# Mutating a nanobody against an SGNH hydrolase-type esterase domain-containing protein

Target, from Lachnospiraceae: MLGPDRPLFVVTVRVPYVSWEEPNNKEIHAFTERSENTYLIDWYGRSEGHGEYFAGDGIHLTYEGSQAYVNGIKEVILEVYRDRYGGR

Starting nanobody, numbered sequentially: QVQLVESGGGLVQPGGSLRLSCVASGFTVSDYNMNWFRQAPGKEREFVAGVLKIGDTPYYADSVKGRFTVSRDDAKNTVYLQMNSLKPEDTGVYYCKRSGVSVSDILWGQGTQVTVSS

Modelled complex:
């Protein structure tokens, strides 16, 4: 059961060629920076320069992209809980 | 190595102004989100203002909008916080924070004291 100290994780987006990508990512960054108990998973930043993560339509993830996406989420979650509780 | 050093704090009367500096070493400030936080005695650290890497976009806590201005000087690798119309409730230790892609990219400075008192 998750209690009142449950962290919120927010993921940025990479959706090439749409006008709303940048303003949505700006708001995601600003929200996480100003909000308590809220943490950024910056998929936009982590996927920069990785054309191999995206299928031919430039939107859907390849196997390699899906693994990188999941690994980025896991890394941030684990680091937050490690920092919060001093665990290793 | 990699560090942030804040300066420019001091004692000022209500209505006064201060300009804080955060000088970065070992990395380029434009590669990260750079933020200012503050902590008053007995209170939790709170967000004040920041500049996003994306679009070099400044953003502010509601309590400081219109009074504070954050900026970045890439040539000096420095982030500034111009604080105008200071109030007693602005008193606290002001910290510079770097945020990046990973939680391990988070870096805090040691802080600079700002005291607003008549």
């Amino acid at each position: 059961m998750l209690g009142p100290d449950r962290p919120l994780f927010v993921v940025t987006v990479r959706v090439p060629y749409v006008s709303w990508e940048e303003p949505n990512n700006k708001e995601i960054h600003a929200f996480t920076e100003r909000s308590e108990n809220t943490y950024l998973i910056d998929w936009y930043g982590r996927s920069e320069g990785h054309g191999e993560y995206f299928a031919g339509d430039g939107i859907h993830l390849t196997y390699e992209g899906s693994q990188a996406y999941v690994n980025g989420i896991k890394e941030v979650i684990l680091e937050v809980y490690r920092d919060r509780y001093g665990g290793r | 190595q990699v560090q942030l050093v804040e300066s420019g704090g001091g004692l000022v009367q209500p209505g006064g102004s201060l300009r804080l500096s955060c000088v970065a070493s070992g990395f380029t400030v434009s590669d990260y989100n750079m933020n200012w936080f503050r902590q008053a005695p007995g209170k939790e650290r709170e967000f004040v203002a920041g500049v996003l890497k994306i679009g070099d976009t400044p953003y502010y806590a509601d309590s400081v909008k219109g009074r504070f201005t954050v900026s970045r000087d890439d040539a000096k690798n420095t982030v500034y916080l111009q604080m105008n119309s200071l109030k007693p409730e602005d008193t606290g230790v002001y910290y510079c924070k770097r945020s990046g892609v990973s939680v391990s990219d988070i870096l805090w400075g040691q802080g600079t004291q700002v005291t607003v008192s008549s």

All structures and outcomes here are model-based predictions, and none has been tested experimentally.

## Leucine 52 to glutamate

Leu52, in the binder's CDR2, rests against target Lys26 and His29. With glutamate here, the binder is predicted to hold the target less firmly than the starting design, which remains the current lead. No reliable pose emerges. Losing nonpolar contact may cost more than a charge near Lys26 can repay.

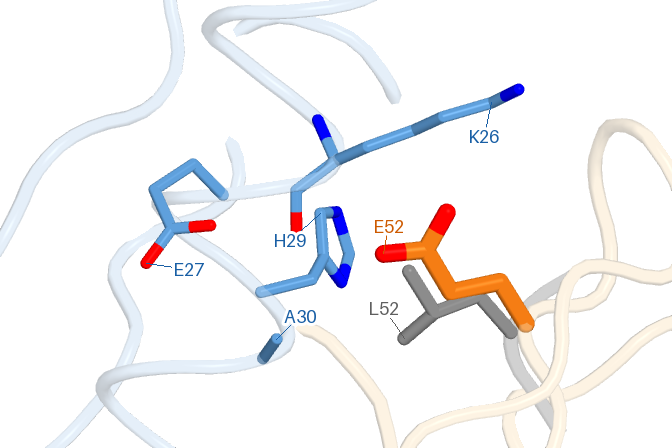
Leucine 52 to glutamate, overlaid on the earlier pose near target Lys26 and His29, with the old side chain gray, the new orange and target residues blue. Each close-up shows one of several predicted models, with close polar atoms joined by dashes; the text counts only contacts that most of the models share.

## Threonine 57 to serine

Thr57, in CDR2, touches and hydrogen-bonds to target Lys26. Carrying serine, the binder is expected to attach with about equal firmness, so the current lead stays. The pose is uncertain, leaving open whether serine's hydroxyl preserves the bond.

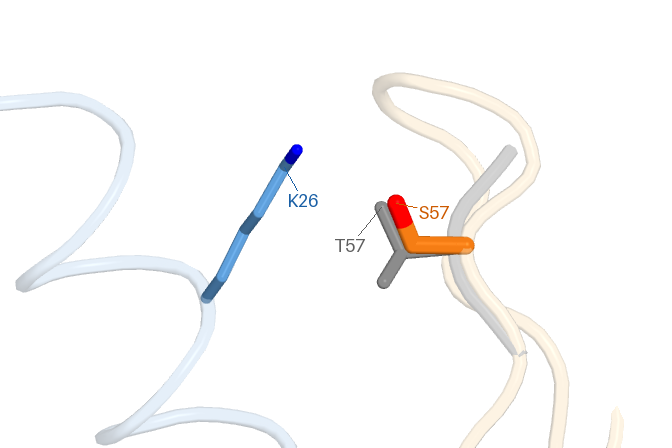
Threonine 57 to serine, overlaid on the earlier pose beside target Lys26.

## Proline 58 to leucine

Pro58, in CDR2, has no lasting contact with the target. With leucine, the modelled complex seems about as tightly bound, and the mutation is set aside. Leucine makes no steady contact either. Elsewhere, binder Asn33 gains contact with target Glu33 while binder Val101 loses its hold on target Gly45 and Arg46, changes that may offset each other.

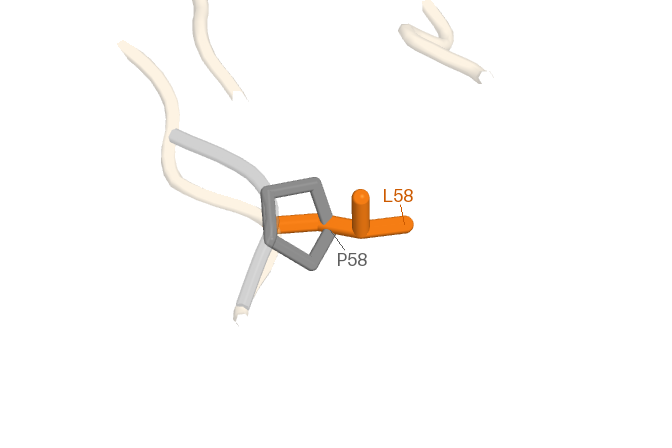
Proline 58 to leucine, with no target residue close enough to draw.

## Serine 99 to methionine

Ser99, in CDR3, hydrogen-bonds to target Glu33. With methionine, the binder is predicted to hold the target less firmly, and serine stays. The pose is unresolved, but methionine is longer and has no hydroxyl to offer the carboxylate.

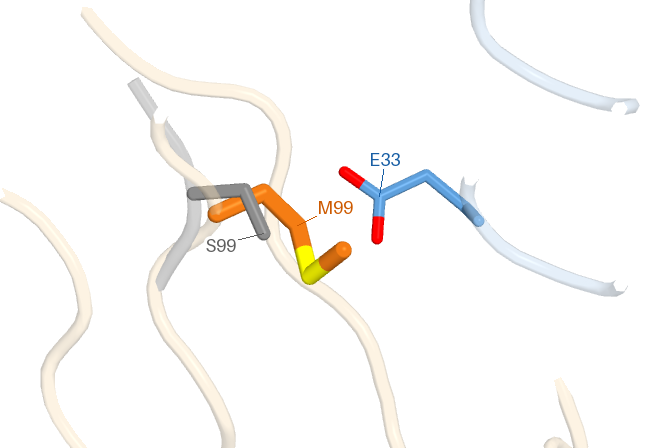
Serine 99 to methionine, overlaid on the earlier pose beside target Glu33.

## Glycine 55 to tyrosine

Gly55, in CDR2, only grazes target Glu22. Carrying tyrosine, the binder is expected to attach more firmly, and this variant becomes the current lead. Tyr55 lies against target Glu22, Asn25 and Tyr44 and hydrogen-bonds to Asn25. A side chain here probably uses surface that glycine cannot reach.

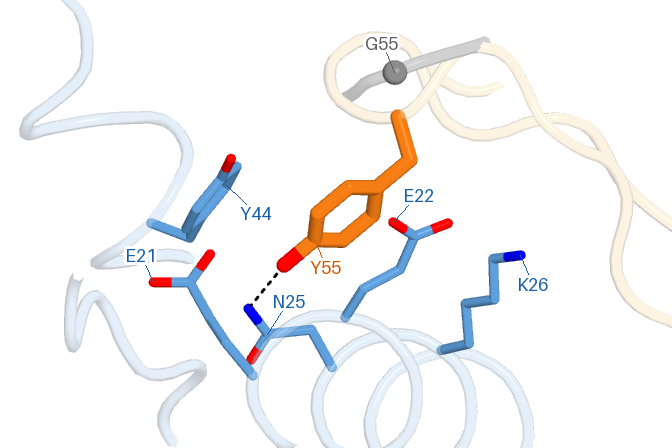
Glycine 55 to tyrosine near target Glu22, Asn25 and Tyr44, with the old binder overlaid on the new pose.

## Proline 58 to leucine, valine 101 to threonine, serine 102 to tyrosine, valine 103 to isoleucine

In the current lead, Pro58 brushes target Lys26. In CDR3, Val101 touches target Asp42 and Arg46, with a backbone hydrogen bond to the latter. Ser102 and the Val103 backbone hydrogen-bond to target Glu79, which Val103 also touches.

With these mutations, the modelled complex seems more tightly bound, and all four enter the current lead. Thr101 hydrogen-bonds to target Asp42 and fits against it, Gly45 and Arg46. Tyr102 leans on target Arg46, Ile103 covers target Val76 and Glu79, and Leu58 has no steady partner. Broader packing may outweigh the lost hydrogen bonds, including Tyr55's to target Asn25, but no single mutation can take the credit.

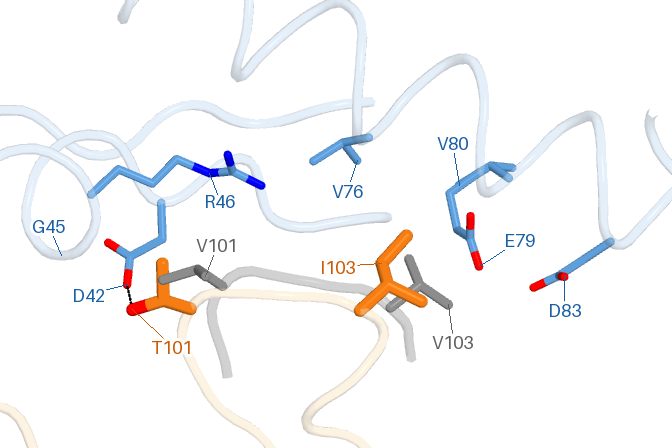
Valine 101 to threonine and valine 103 to isoleucine, near target Asp42, Arg46, Val76 and Glu79.

## Threonine 101 to asparagine

Thr101 hydrogen-bonds to target Asp42 and touches it, Gly45 and Arg46. With asparagine, the binder is predicted to hold the target less firmly, so threonine stays. Asn101 touches only Asp42, without the hydrogen bond. New contacts elsewhere, including a salt bridge from binder Lys53 to target Asp42, apparently do not replace threonine's fit.

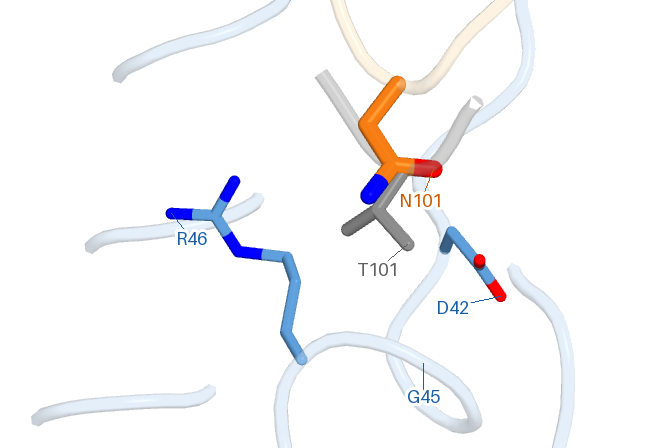
Threonine 101 to asparagine beside target Asp42, Gly45 and Arg46.

## Lysine 97 to histidine

Lys97, in CDR3, forms a salt bridge with target Glu33. Carrying histidine, the binder is expected to attach less firmly, and lysine is retained. His97 hardly reaches Glu33. Being shorter and mostly uncharged, it probably cannot sustain the ion pair.

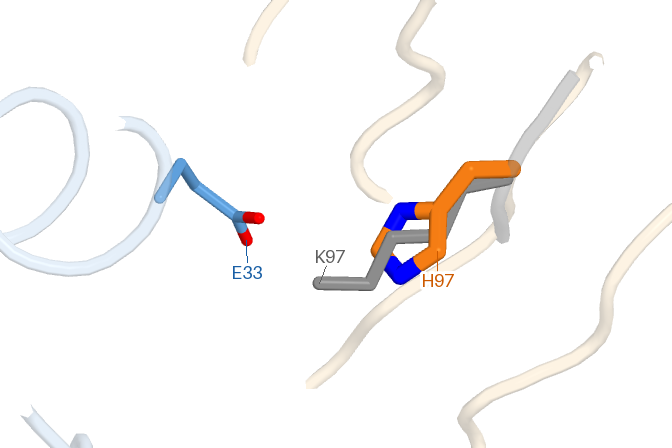
Lysine 97 to histidine beside target Glu33.

## Serine 99 to lysine

Ser99 offers its hydroxyl to target Glu33. With lysine, the modelled complex seems much more loosely bound, and the current lead stands. Yet Lys99 forms a salt bridge with Glu33 and touches target Leu40. Those contacts do not explain the loss, though crowding a long cation into a site already served by binder Lys97 might.

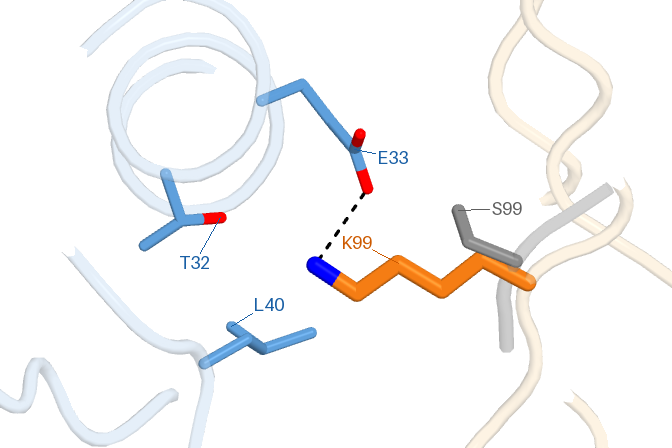
Serine 99 to lysine near target Glu33 and Leu40.

## Serine 99 to aspartate

The starting point is again Ser99's hydrogen bond to target Glu33. With aspartate, the binder is predicted to hold the target far less firmly, so serine remains. No dependable pose is found, but neighbouring carboxylates would likely repel each other.

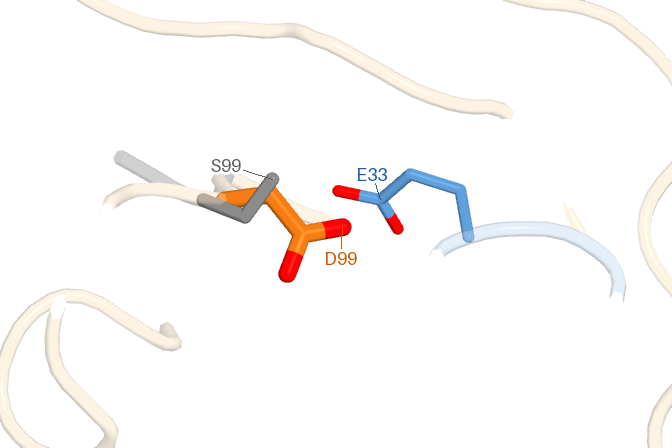
Serine 99 to aspartate, overlaid on the earlier pose beside target Glu33.

## Asparagine 35 to lysine, threonine 57 to arginine, tyrosine 59 to serine, serine 99 to tyrosine

Asn35, in CDR1, and Ser99 hydrogen-bond to target Glu33. In CDR2, Thr57 touches target Lys26, and Tyr59 covers target Ala30 and Glu33. Carrying these mutations, the binder is expected to attach far less firmly, and none is kept. The pose is uncertain and the cause cannot be isolated. Crowding around Glu33, repulsion from Lys26 and loss of the Tyr59 ring could all contribute.

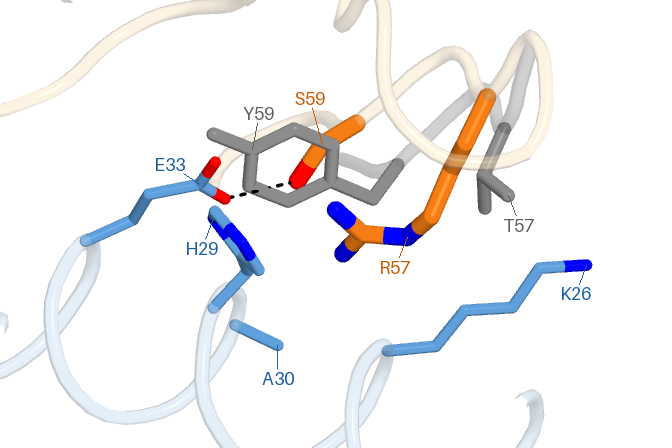
Threonine 57 to arginine and tyrosine 59 to serine, near target Lys26, Ala30 and Glu33.

## Threonine 101 to serine

Thr101 sits against target Asp42, Gly45 and Arg46, hydrogen-bonding to Asp42. With serine, the modelled complex seems more loosely bound, so threonine stays. Ser101 keeps that bond and adds a backbone hydrogen bond to Arg46, but no longer packs against Gly45 or Arg46. This suggests that threonine's methyl group matters alongside its hydroxyl.

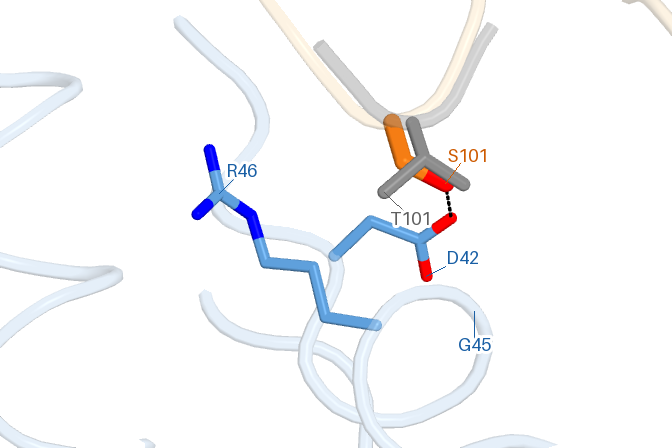
Threonine 101 to serine beside target Asp42, Gly45 and Arg46.

## Tyrosine 59 to alanine

Tyr59 lies across target Ala30 and Glu33. With alanine, the binder is predicted to hold the target less firmly, and tyrosine is retained. Ala59 scarcely meets Ala30. Binder Phe47 and Leu52 pick up contacts with this patch, but apparently cannot replace the ring's broad face.

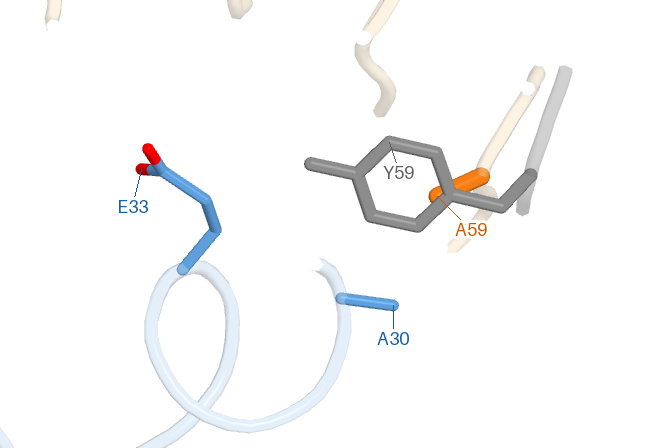
Tyrosine 59 to alanine beside target Ala30 and Glu33.

## Serine 99 to asparagine

Ser99 donates a hydrogen bond to target Glu33. Carrying asparagine, the binder is expected to attach less firmly, leaving the current lead unchanged. Asn99 both touches and hydrogen-bonds to Glu33, so lost bonding is not the explanation. Every replacement tried here is larger than serine, which suggests that space is limited.

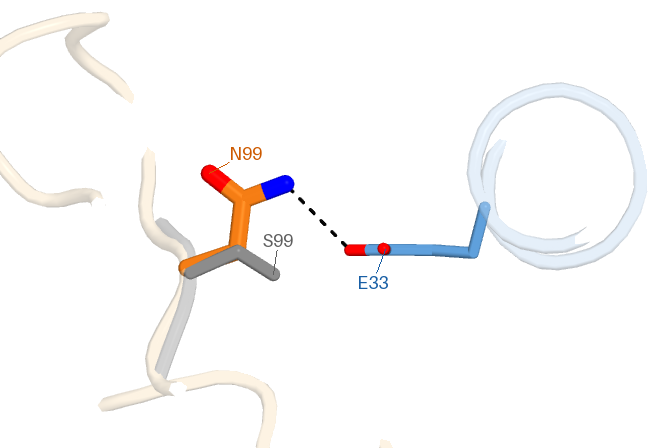
Serine 99 to asparagine beside target Glu33.

## Tyrosine 55 to glutamate

In the current lead, Tyr55 rests on target Glu22 and Lys26. With glutamate, the modelled complex seems more tightly bound, and this variant becomes the current lead. Glu55 forms a salt bridge with Lys26 and still touches Glu22, while binder Ile54 gains contact with both. These gains probably outweigh the repulsion between Glu55 and target Glu22.

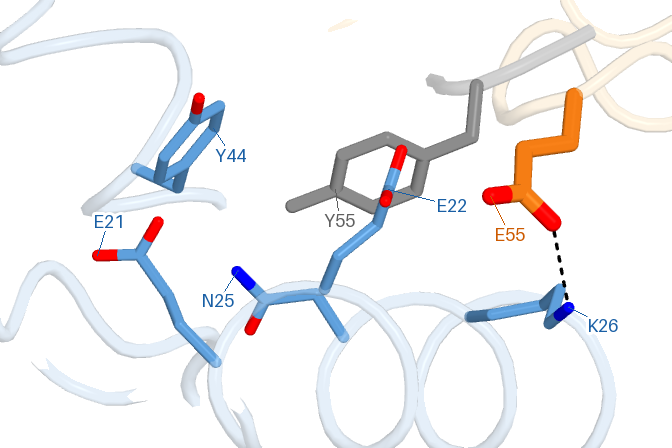
Tyrosine 55 to glutamate near target Glu22 and Lys26.

## Isoleucine 103 to proline

Ile103 sits against target Val76 and Glu79. With proline, the binder is predicted to hold the target about as firmly, so isoleucine stays. Pro103 touches the same residues, suggesting that nonpolar contact matters more here than exact shape.

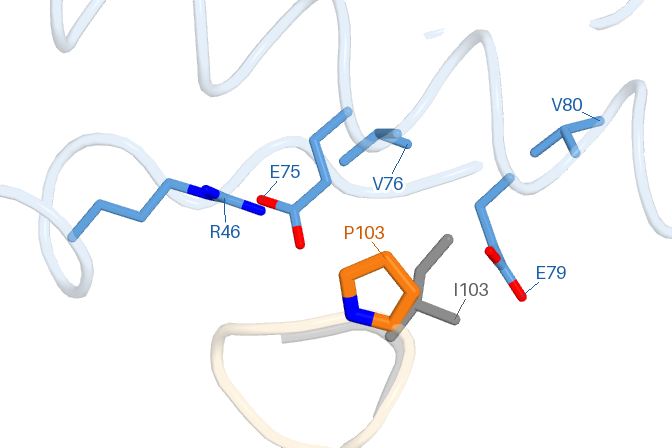
Isoleucine 103 to proline near target Val76 and Glu79.

## Asparagine 33 to tyrosine, asparagine 35 to leucine, isoleucine 54 to threonine, tyrosine 59 to phenylalanine

In the binder's CDR1, Asn33 hydrogen-bonds to target His29, and Asn35 to target Glu33. In CDR2, Ile54 touches target Glu22, Asn25 and Lys26, while Tyr59 covers target Ala30 and Glu33.

Carrying these mutations, the binder is expected to attach far less firmly, and none is adopted. Tyr33 and Leu35 touch their partners without hydrogen-bonding, Thr54 has no steady contact, and Phe59 keeps only Ala30. Lost polar bonds and lost packing probably both matter, though their shares are unknown.

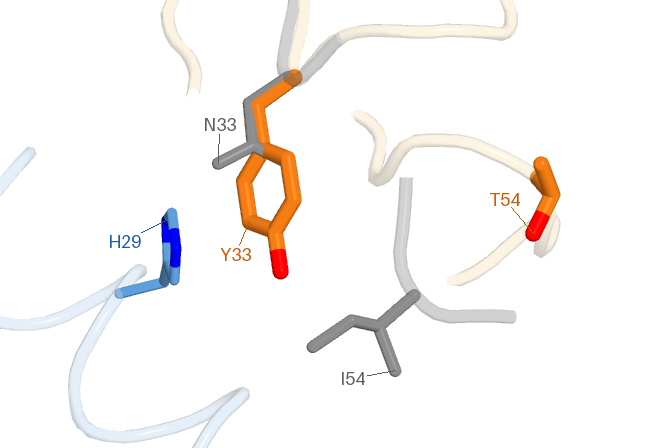
Isoleucine 54 to threonine and asparagine 33 to tyrosine, with target His29 drawn and the old binder overlaid on the new pose.

## Leucine 52 to phenylalanine, isoleucine 54 to lysine, glutamate 55 to glycine, threonine 57 to alanine

All four CDR2 residues touch target Lys26, Glu55 through a salt bridge. Leu52 also meets target His29, and Ile54 meets target Glu22 and Asn25. With these mutations, the modelled complex seems much more loosely bound, and the current lead stands. No trustworthy pose results. Removing the acid while adding a cation near Lys26 is one plausible cause, but no mutation is isolated.

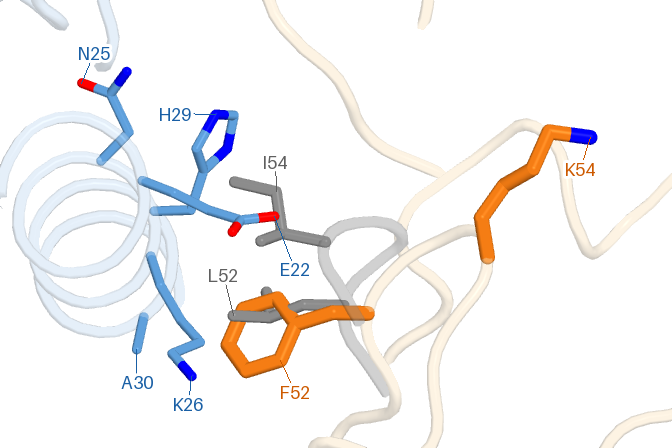
Leucine 52 to phenylalanine and isoleucine 54 to lysine, overlaid on the earlier pose near target Glu22, Lys26 and His29.

## Isoleucine 103 to aspartate

Ile103 provides nonpolar contact with target Val76 and Glu79. With aspartate, the binder is predicted to hold the target far less firmly, so isoleucine remains. The pose shifts, and Asp103 loses Val76 while lying close to Glu79. Charge repulsion probably compounds the lost packing.

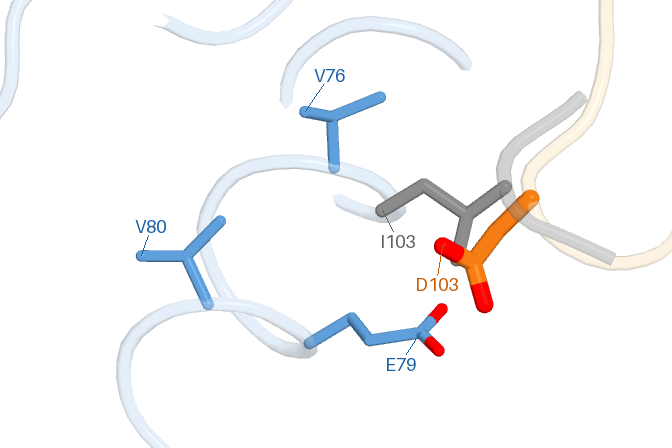
Isoleucine 103 to aspartate near target Val76 and Glu79.

## The resulting design

The best design overall is: QVQLVESGGGLVQPGGSLRLSCVASGFTVSDYNMNWFRQAPGKEREFVAGVLKIEDTLYYADSVKGRFTVSRDDAKNTVYLQMNSLKPEDTGVYYCKRSGTYISDILWGQGTQVTVSS

It carries glycine 55 to glutamate, proline 58 to leucine, valine 101 to threonine, serine 102 to tyrosine and valine 103 to isoleucine. It is predicted to bind far more firmly than the starting nanobody, with moderate confidence in the modelled interface.

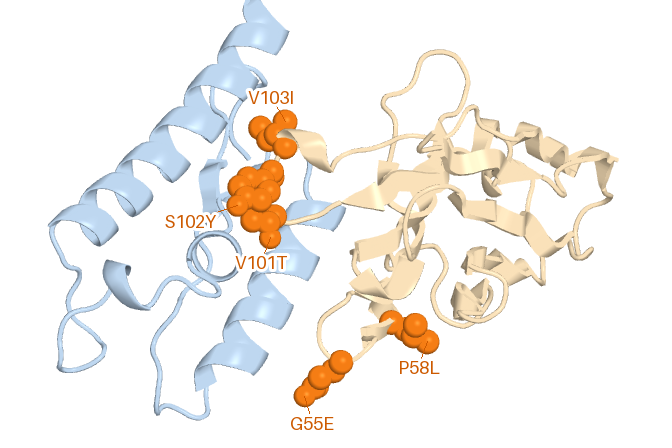
The final complex, with the target pale blue, the binder pale orange and side chains that differ from the start as orange spheres.

## What this target wants from a binder

At target Glu33, the predictions favor a salt bridge from binder Lys97 and a small hydroxyl from Ser99, accompanied by Asn35. Along the helical surface from target Glu22 to Glu33, they favor nonpolar contact from binder Leu52 and Ile54, a ring at 59, and glutamate at 55 to pair with target Lys26. Binder Asn33 bonds to target His29, though it and Asn35 are only tested in groups.

At target Asp42, Gly45 and Arg46, they favor threonine at binder position 101, combining a hydrogen bond with close packing, with Tyr102 alongside. Target Val76 and Glu79 suit a nonpolar residue at 103, either isoleucine or proline.

The predictions argue against enlarging or charging binder position 99, placing acids at 52 or 103, and shrinking 59 or 101. A new salt bridge is not enough by itself: the side chain must also suit its surroundings.